Q: The target is the bacterial UPF0102 protein A3K06_00110.

Target sequence: MNLLSRILLRPPRLFGLPLGQAGEEWVCYLYRQRGFEVVARNYTIFGPRKLGEIDIICRQDGRLVLVEVKTRSSEQFMDIFEAVDRRKQAYLRRMAKLFLQKNAEYAEFPVQIDVAAVLLDPFDNSVQSVKLLENAVEDTD

Starting minibinder: PTFEEVKGEVEEAAAAMSLDELLNEYEIAVALLKKDRDVENRPIIKGMIKLLAEFIKERIKSQQ

In silico complex, binder last:
């Protein structure tokens, strides 16, 4: 592995980061290891006022993956997946559409929406588990 | 991560490289900069290009 790849694919240092930020850093790392490029983080979408935010936007092989990140430090990890109800799904689909409209470069990209749930150790942010639900939101609109 | 966070590791690795290895890493970095869309990678790639160029220049000078 060349030097550039080693530098770009190194694990992040999570110790000392706020819980949510640490979870997002780890998810970005996982997607980069899978060959994704992170094209935006915490992307804010405005209309007359703030409409929403996308946690992570990745691209690979001419497609986009939007990732919703849920981070916890307790063993109630499964409740994170069960919280993606129909309203949240509709919200994520709307954010995906608005992103494509605002970014002509990606106008013809198919979009997948993933949910990543990360459990971190409360003392040092070491990763205890990750559950990745790929294509968690179908594009029915 | 920022380039400043990884700069020391890049410097250490580059110091151990031959001129041929430095040139190869430089060319890979330049080619990747043209296509990499990762907003956090781009500043790192740019910093690596500049740093590798400095090491290449020094290696050539030391061979004279």
């Amino acid at each position: 592995m060349n030097l550039l790849s080693r530098i770009l694919l190194r694990p992040p240092r999570l110790f000392g980061l706020p819980l949510g930020q640490a979870g997002e850093e780890w998810v970005c790392y996982l997607y980069r290891q899978r060959g994704f490029e992170v094209v935006a983080r915490n992307y804010t979408i405005f209309g007359p006022r703030k409409l929403g935010e996308i946690d992570i936007i990745c691209r690979q092989d001419g497609r986009l993956v939007l990732v919703e990140v849920k981070t916890r430090s307790s063993e109630q990890f499964m409740d994170i997946f069960e919280a993606v109800d129909r309203r949240k799904q509709a919200y994520l689909r709307r954010m995906a559409k608005l992103f494509l409209q605002k970014n002509a470069e990606y106008a013809e990209f198919p979009v997948q929406i993933d949910v990543a749930a990360v459990l971190l150790d409360p003392f040092d942010n070491s990763v205890q588990s990750v559950k990745l639900l790929e294509n968690a939101v179908e594009d029915t609109d | 991560p920022t380039f400043e966070e990884v700069k020391g590791e890049v410097e250490e690795a580059a110091a151990a490289m031959s001129l041929d290895e430095l040139l190869n890493e430089y060319e890979i970095a330049v080619a990747l900069l043209k296509k990499d869309r990762d907003v956090e990678n781009r500043p790192i790639i740019k910093g690596m290009i500049k740093l590798l160029a400095e090491f290449i220049k020094e290696r050539i000078k030391s061979q004279q």

A: Every structure and outcome here comes from computational prediction, not from an assay.

Q: Does the binder mutation D38N help or harm binding?

A: It harms predicted binding, so the starting design remains the template, the best design so far. Binder loop residue D38 forms a salt bridge with target R32 and a hydrogen bond to the target's V38 backbone. Asparagine keeps the hydrogen bond but loses the bridge, which suggests that the charge matters.

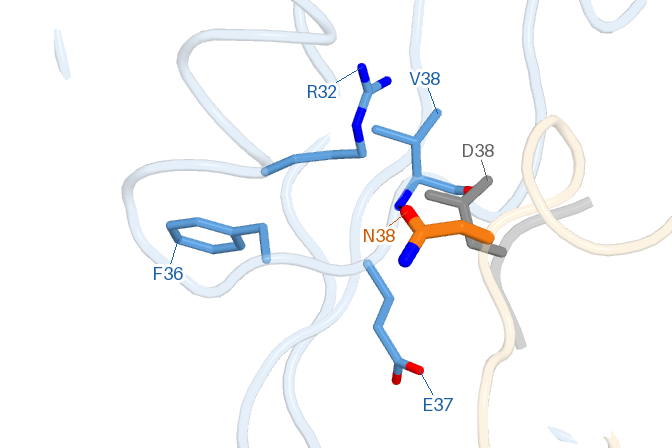
D38N near target R32, E37 and V38, with the old side chain gray, the new one orange and target residues blue. In every panel, a dashed line is a polar contact in that particular model; some don't hold up in repeat predictions, and the text doesn't count them.

Q: Which direction does binding move with I44T?

A: Downward, in the prediction. I44, in the binder's third helix, rests against target L8. Threonine still reaches that leucine, but being smaller and more polar, it probably makes a poorer hydrophobic partner.

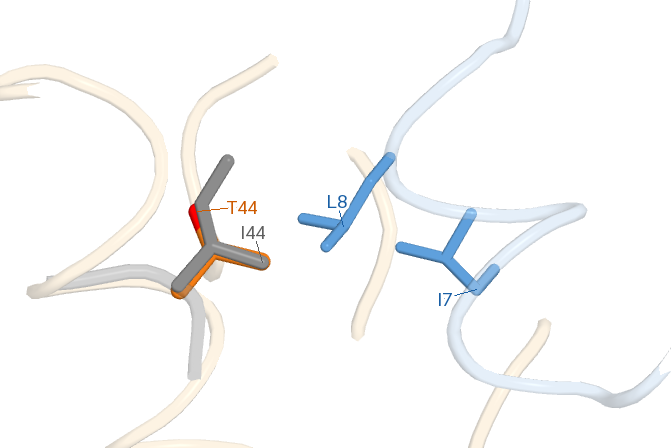
I44T beside target I7 and L8.

Q: Can the V10R variant out-bind the template?

A: No, it is predicted to fall far short. V10, in the binder's first helix, touches target I7. The variant has no reliable bound arrangement, so its contacts are unknown, though a long, charged side chain may fit badly beside this hydrophobic residue.

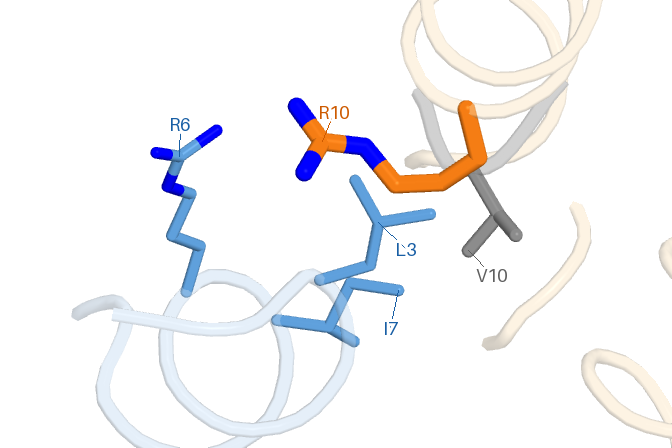
V10R with target L3, R6 and I7.

Q: Tell me plainly whether N41Q helps or harms.

A: It helps modelled binding, and this variant becomes the template. Both amides lie against target L8 from the binder's third helix. Glutamine's extra methylene may let it settle more comfortably, but the unchanged contacts don't explain the gain.

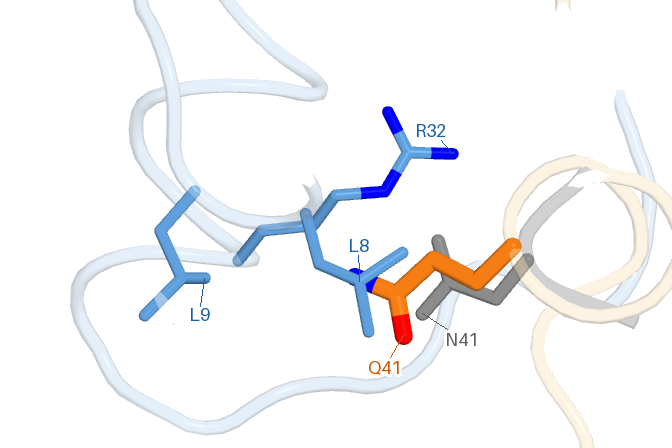
N41Q near target L8, L9 and R32.

Q: Which way does E9Q move binding?

A: Predicted binding goes down. From the binder's first helix, E9 touches target I7 and forms a salt bridge with target R10. Glutamine is similar in size and keeps the I7 contact, so the missing charge pair is the likely cost.

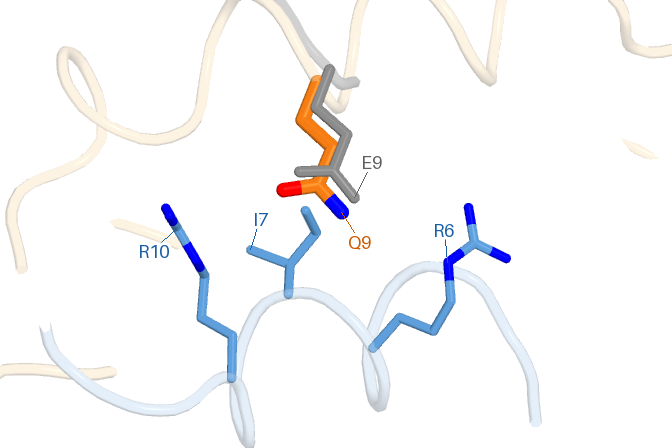
E9Q alongside target R6, I7 and R10.

Q: Can the P1Q variant beat the template?

A: No, the prediction is roughly a tie, and proline stays. At the binder's N-terminus, P1 only grazes target R10. Glutamine leans on that arginine and hydrogen bonds to the target's I7 backbone, but contacts from a presumably mobile chain end may be worth little.

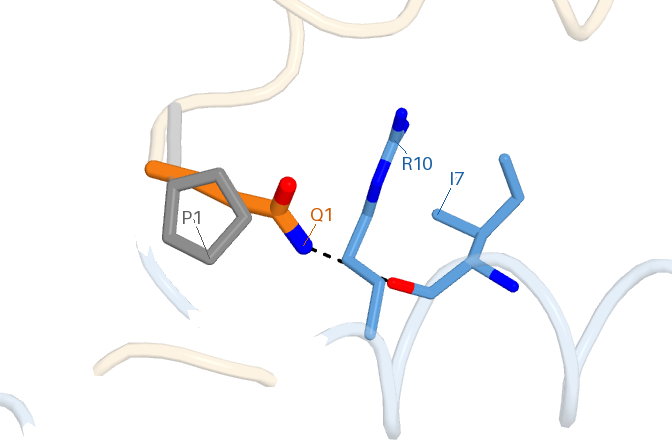
P1Q with target I7 and R10.

Q: Is D38R a help or a harm?

A: A large harm to predicted binding. Aspartate pairs with target R32, whereas arginine leaves the binder without a dependable placement. Bringing a positive charge toward R32 plausibly turns attraction into repulsion, and the added bulk may crowd the loop.

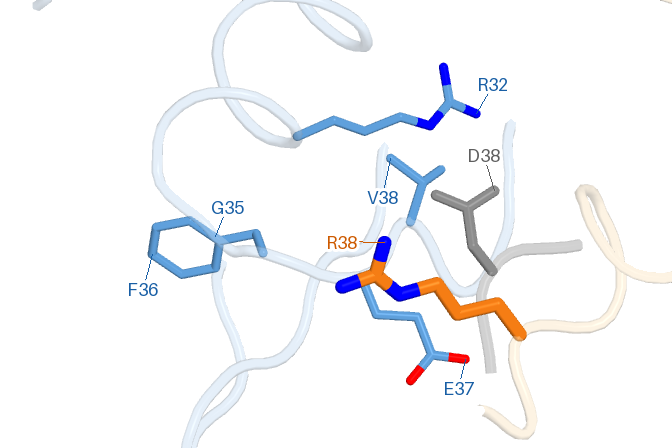
D38R near target R32, E37 and V38.

Q: Where does binding go with Q41Y?

A: Sharply downward, by prediction. The template's glutamine contacts target L8, but the tyrosine variant yields no trustworthy complex. Since asparagine is accommodated and glutamine does better, this site may have room for a slender side chain but not a rigid ring.

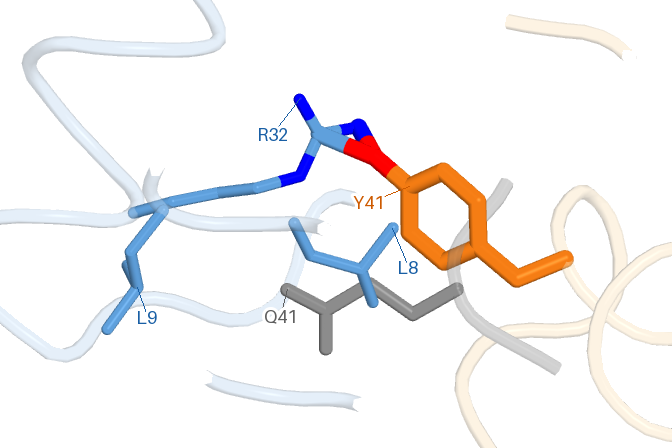
Q41Y beside target L8, L9 and R32.

Q: Can the E40L variant bind more tightly than the template?

A: No, its computed binding is far weaker. Binder loop residue E40 forms salt bridges with target R32 and R41. Leucine instead lies against target C28 and R41, while binder V39 and Q41 gain contacts with target V38 and R32, respectively. That packing apparently cannot replace the charge pairing.

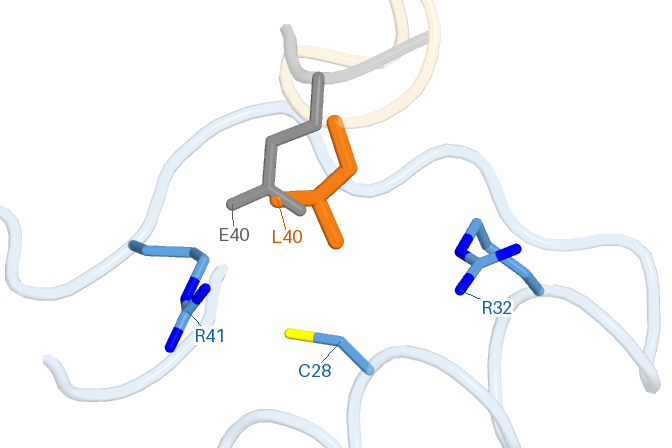
E40L among target C28, R32 and R41.

Q: Does E9G help or hurt?

A: It hurts predicted binding badly. Glycine gives up both the salt bridge to target R10 and the packing against target I7, holding no consistent contact. It also tends to destabilize helices, which may add to a loss larger than glutamine's.

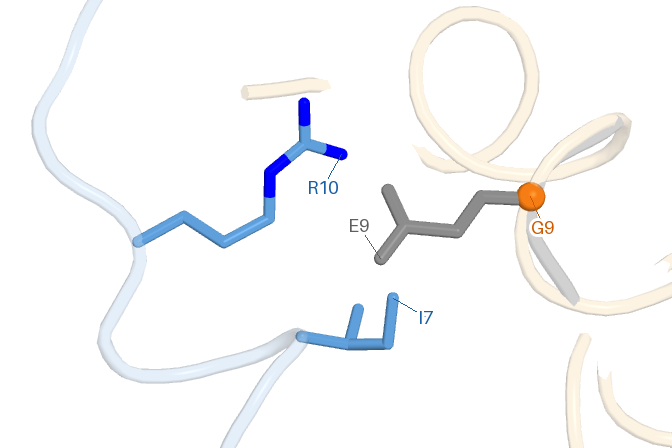
E9G near target I7 and R10.

Q: In which direction does D38I take binding?

A: Steeply downward in the prediction, with no reliable docked structure. Isoleucine's side chain can supply neither aspartate's salt bridge to target R32 nor its hydrogen bond to the target's V38 backbone. Asparagine keeps that hydrogen bond, perhaps explaining why it costs less than isoleucine or arginine.

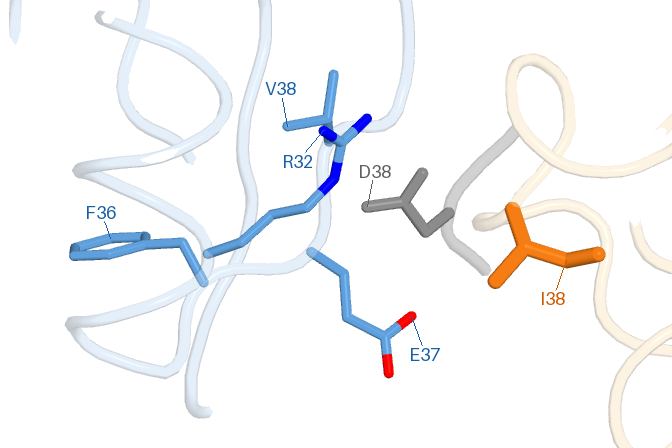
D38I with target R32, E37 and V38.

Q: Can the A13I variant outdo the template?

A: No, it is expected to bind less well. A13, in the binder's first helix, sits against target L3. Isoleucine keeps that contact and also reaches target R6, so the contacts alone don't account for the drop. A branched side chain may simply be too bulky here.

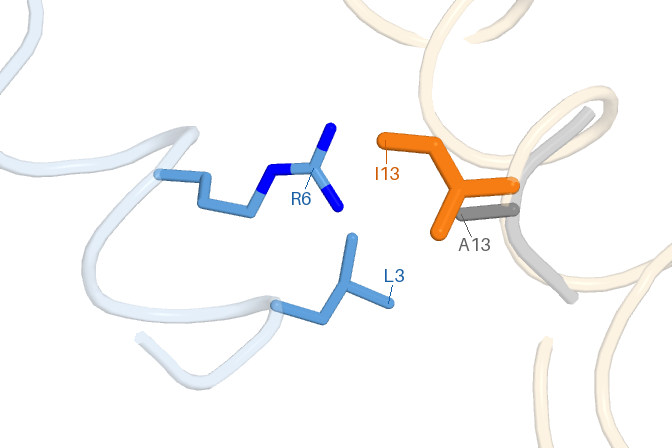
A13I beside target L3 and R6.

Q: Does E25D in the binder help or harm?

A: It harms modelled binding. From the second helix, binder E25 lies against target N2 and L3 and hydrogen bonds to the L3 backbone. Aspartate loses that bond and only brushes those residues. Binder M17 also loses target L3, although binder A29 picks up target L4. With charge unchanged, reach seems to be what matters.

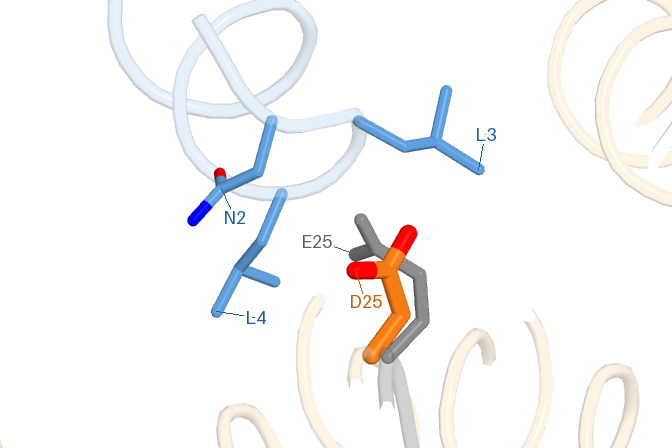
E25D near target N2, L3 and L4.

Q: Which way does binding shift with I45W?

A: Far downward, as predicted binding goes. I45, in the binder's third helix, nestles against target L8. With tryptophan, the binder cannot be placed with confidence. Both side chains are hydrophobic, so the size and shape of the indole ring are the likelier problem.

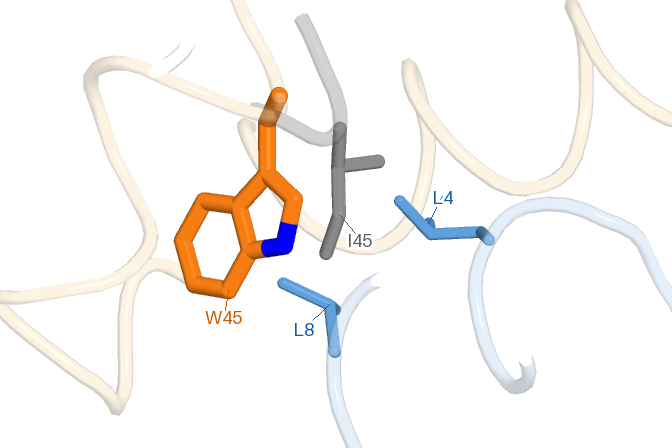
I45W with target L4 and L8.

Q: Can the E40Q variant out-bind the template?

A: No, it falls far short in the prediction. Glutamine still reaches target R32 and R41, but with hydrogen bonds in place of salt bridges, and binder D38 loses its contact with target E37. Taken with E40L, this points to a need for negative charge that similar shape cannot satisfy.

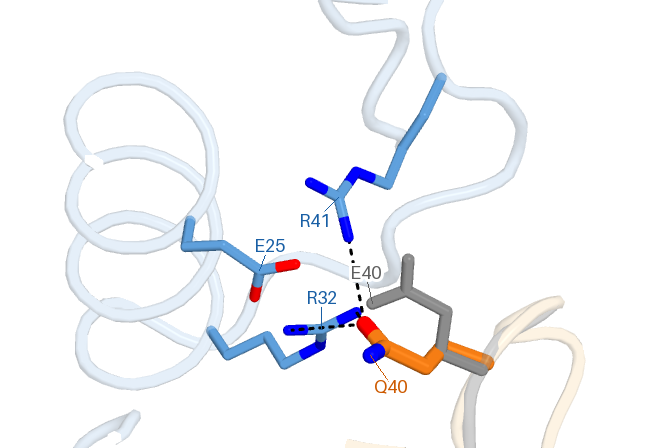
E40Q among target E25, R32 and R41.

Q: Tell me whether M48F helps or harms.

A: It helps predicted binding and joins N41Q in the template. From the binder's third helix, phenylalanine meets target L3, L4 and I7, just as methionine does. Neighboring contacts shift: binder I45 gains target L4, binder L32 loses it, and binder E9 and V10 lose target I7. The broad, rigid ring may fill this hydrophobic patch better than a flexible methionine.

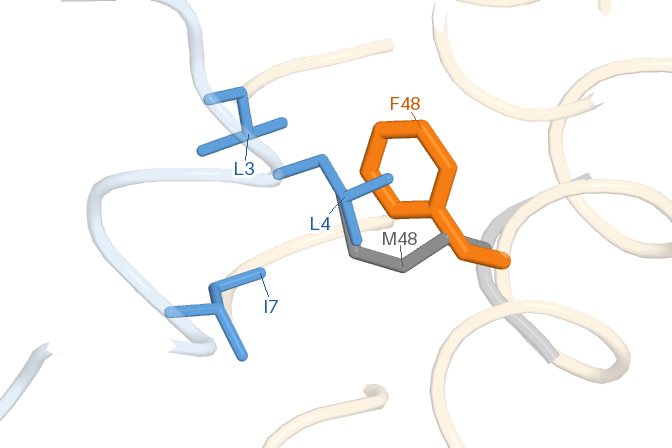
M48F beside target L3, L4 and I7.

Q: Which design is best overall?

A: The one carrying N41Q and M48F. Its predicted binding is far better than the starting design's, and its interface is modelled with confidence.

Final sequence: PTFEEVKGEVEEAAAAMSLDELLNEYEIAVALLKKDRDVEQRPIIKGFIKLLAEFIKERIKSQQ

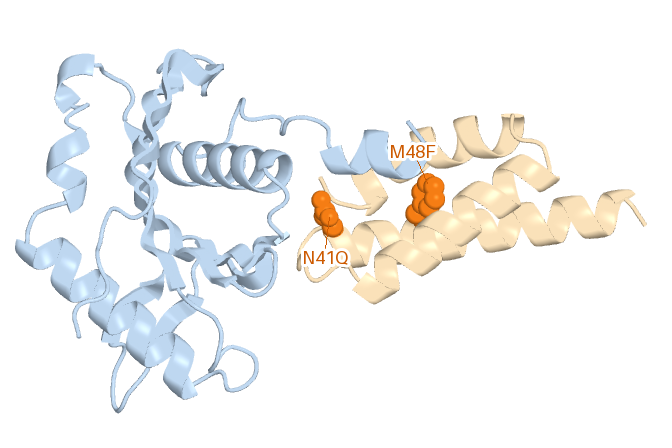
The whole final complex, with the target pale blue, the binder pale orange, and the N41Q and M48F side chains as orange spheres.

Q: What does this target want from a binder?

A: The predictions favor closely fitted hydrophobic cover for the target's helical L3, L4, I7 and L8. Binder F48, I44 and I45 supply much of it, with small residues at V10 and A13 and glutamine at position 41.

They also favor well-placed acidic side chains: binder D38 facing target R32, binder E40 between target R32 and R41, and binder E9 paired with target R10. Binder E25 appears to need glutamate's length to reach the target's L3 backbone. Binder V39 pairs backbone to backbone with the target's strand at V38, though no variant tests it.

The predictions argue against neutralizing the salt-bridging acids, shortening binder E25, or putting threonine at binder position 44 or glycine at 9. They also disfavor arginine at binder position 10, isoleucine at 13, tyrosine at 41 and tryptophan at 45. Added size is favored only in modest steps where it seems to fit, as with binder Q41 and F48.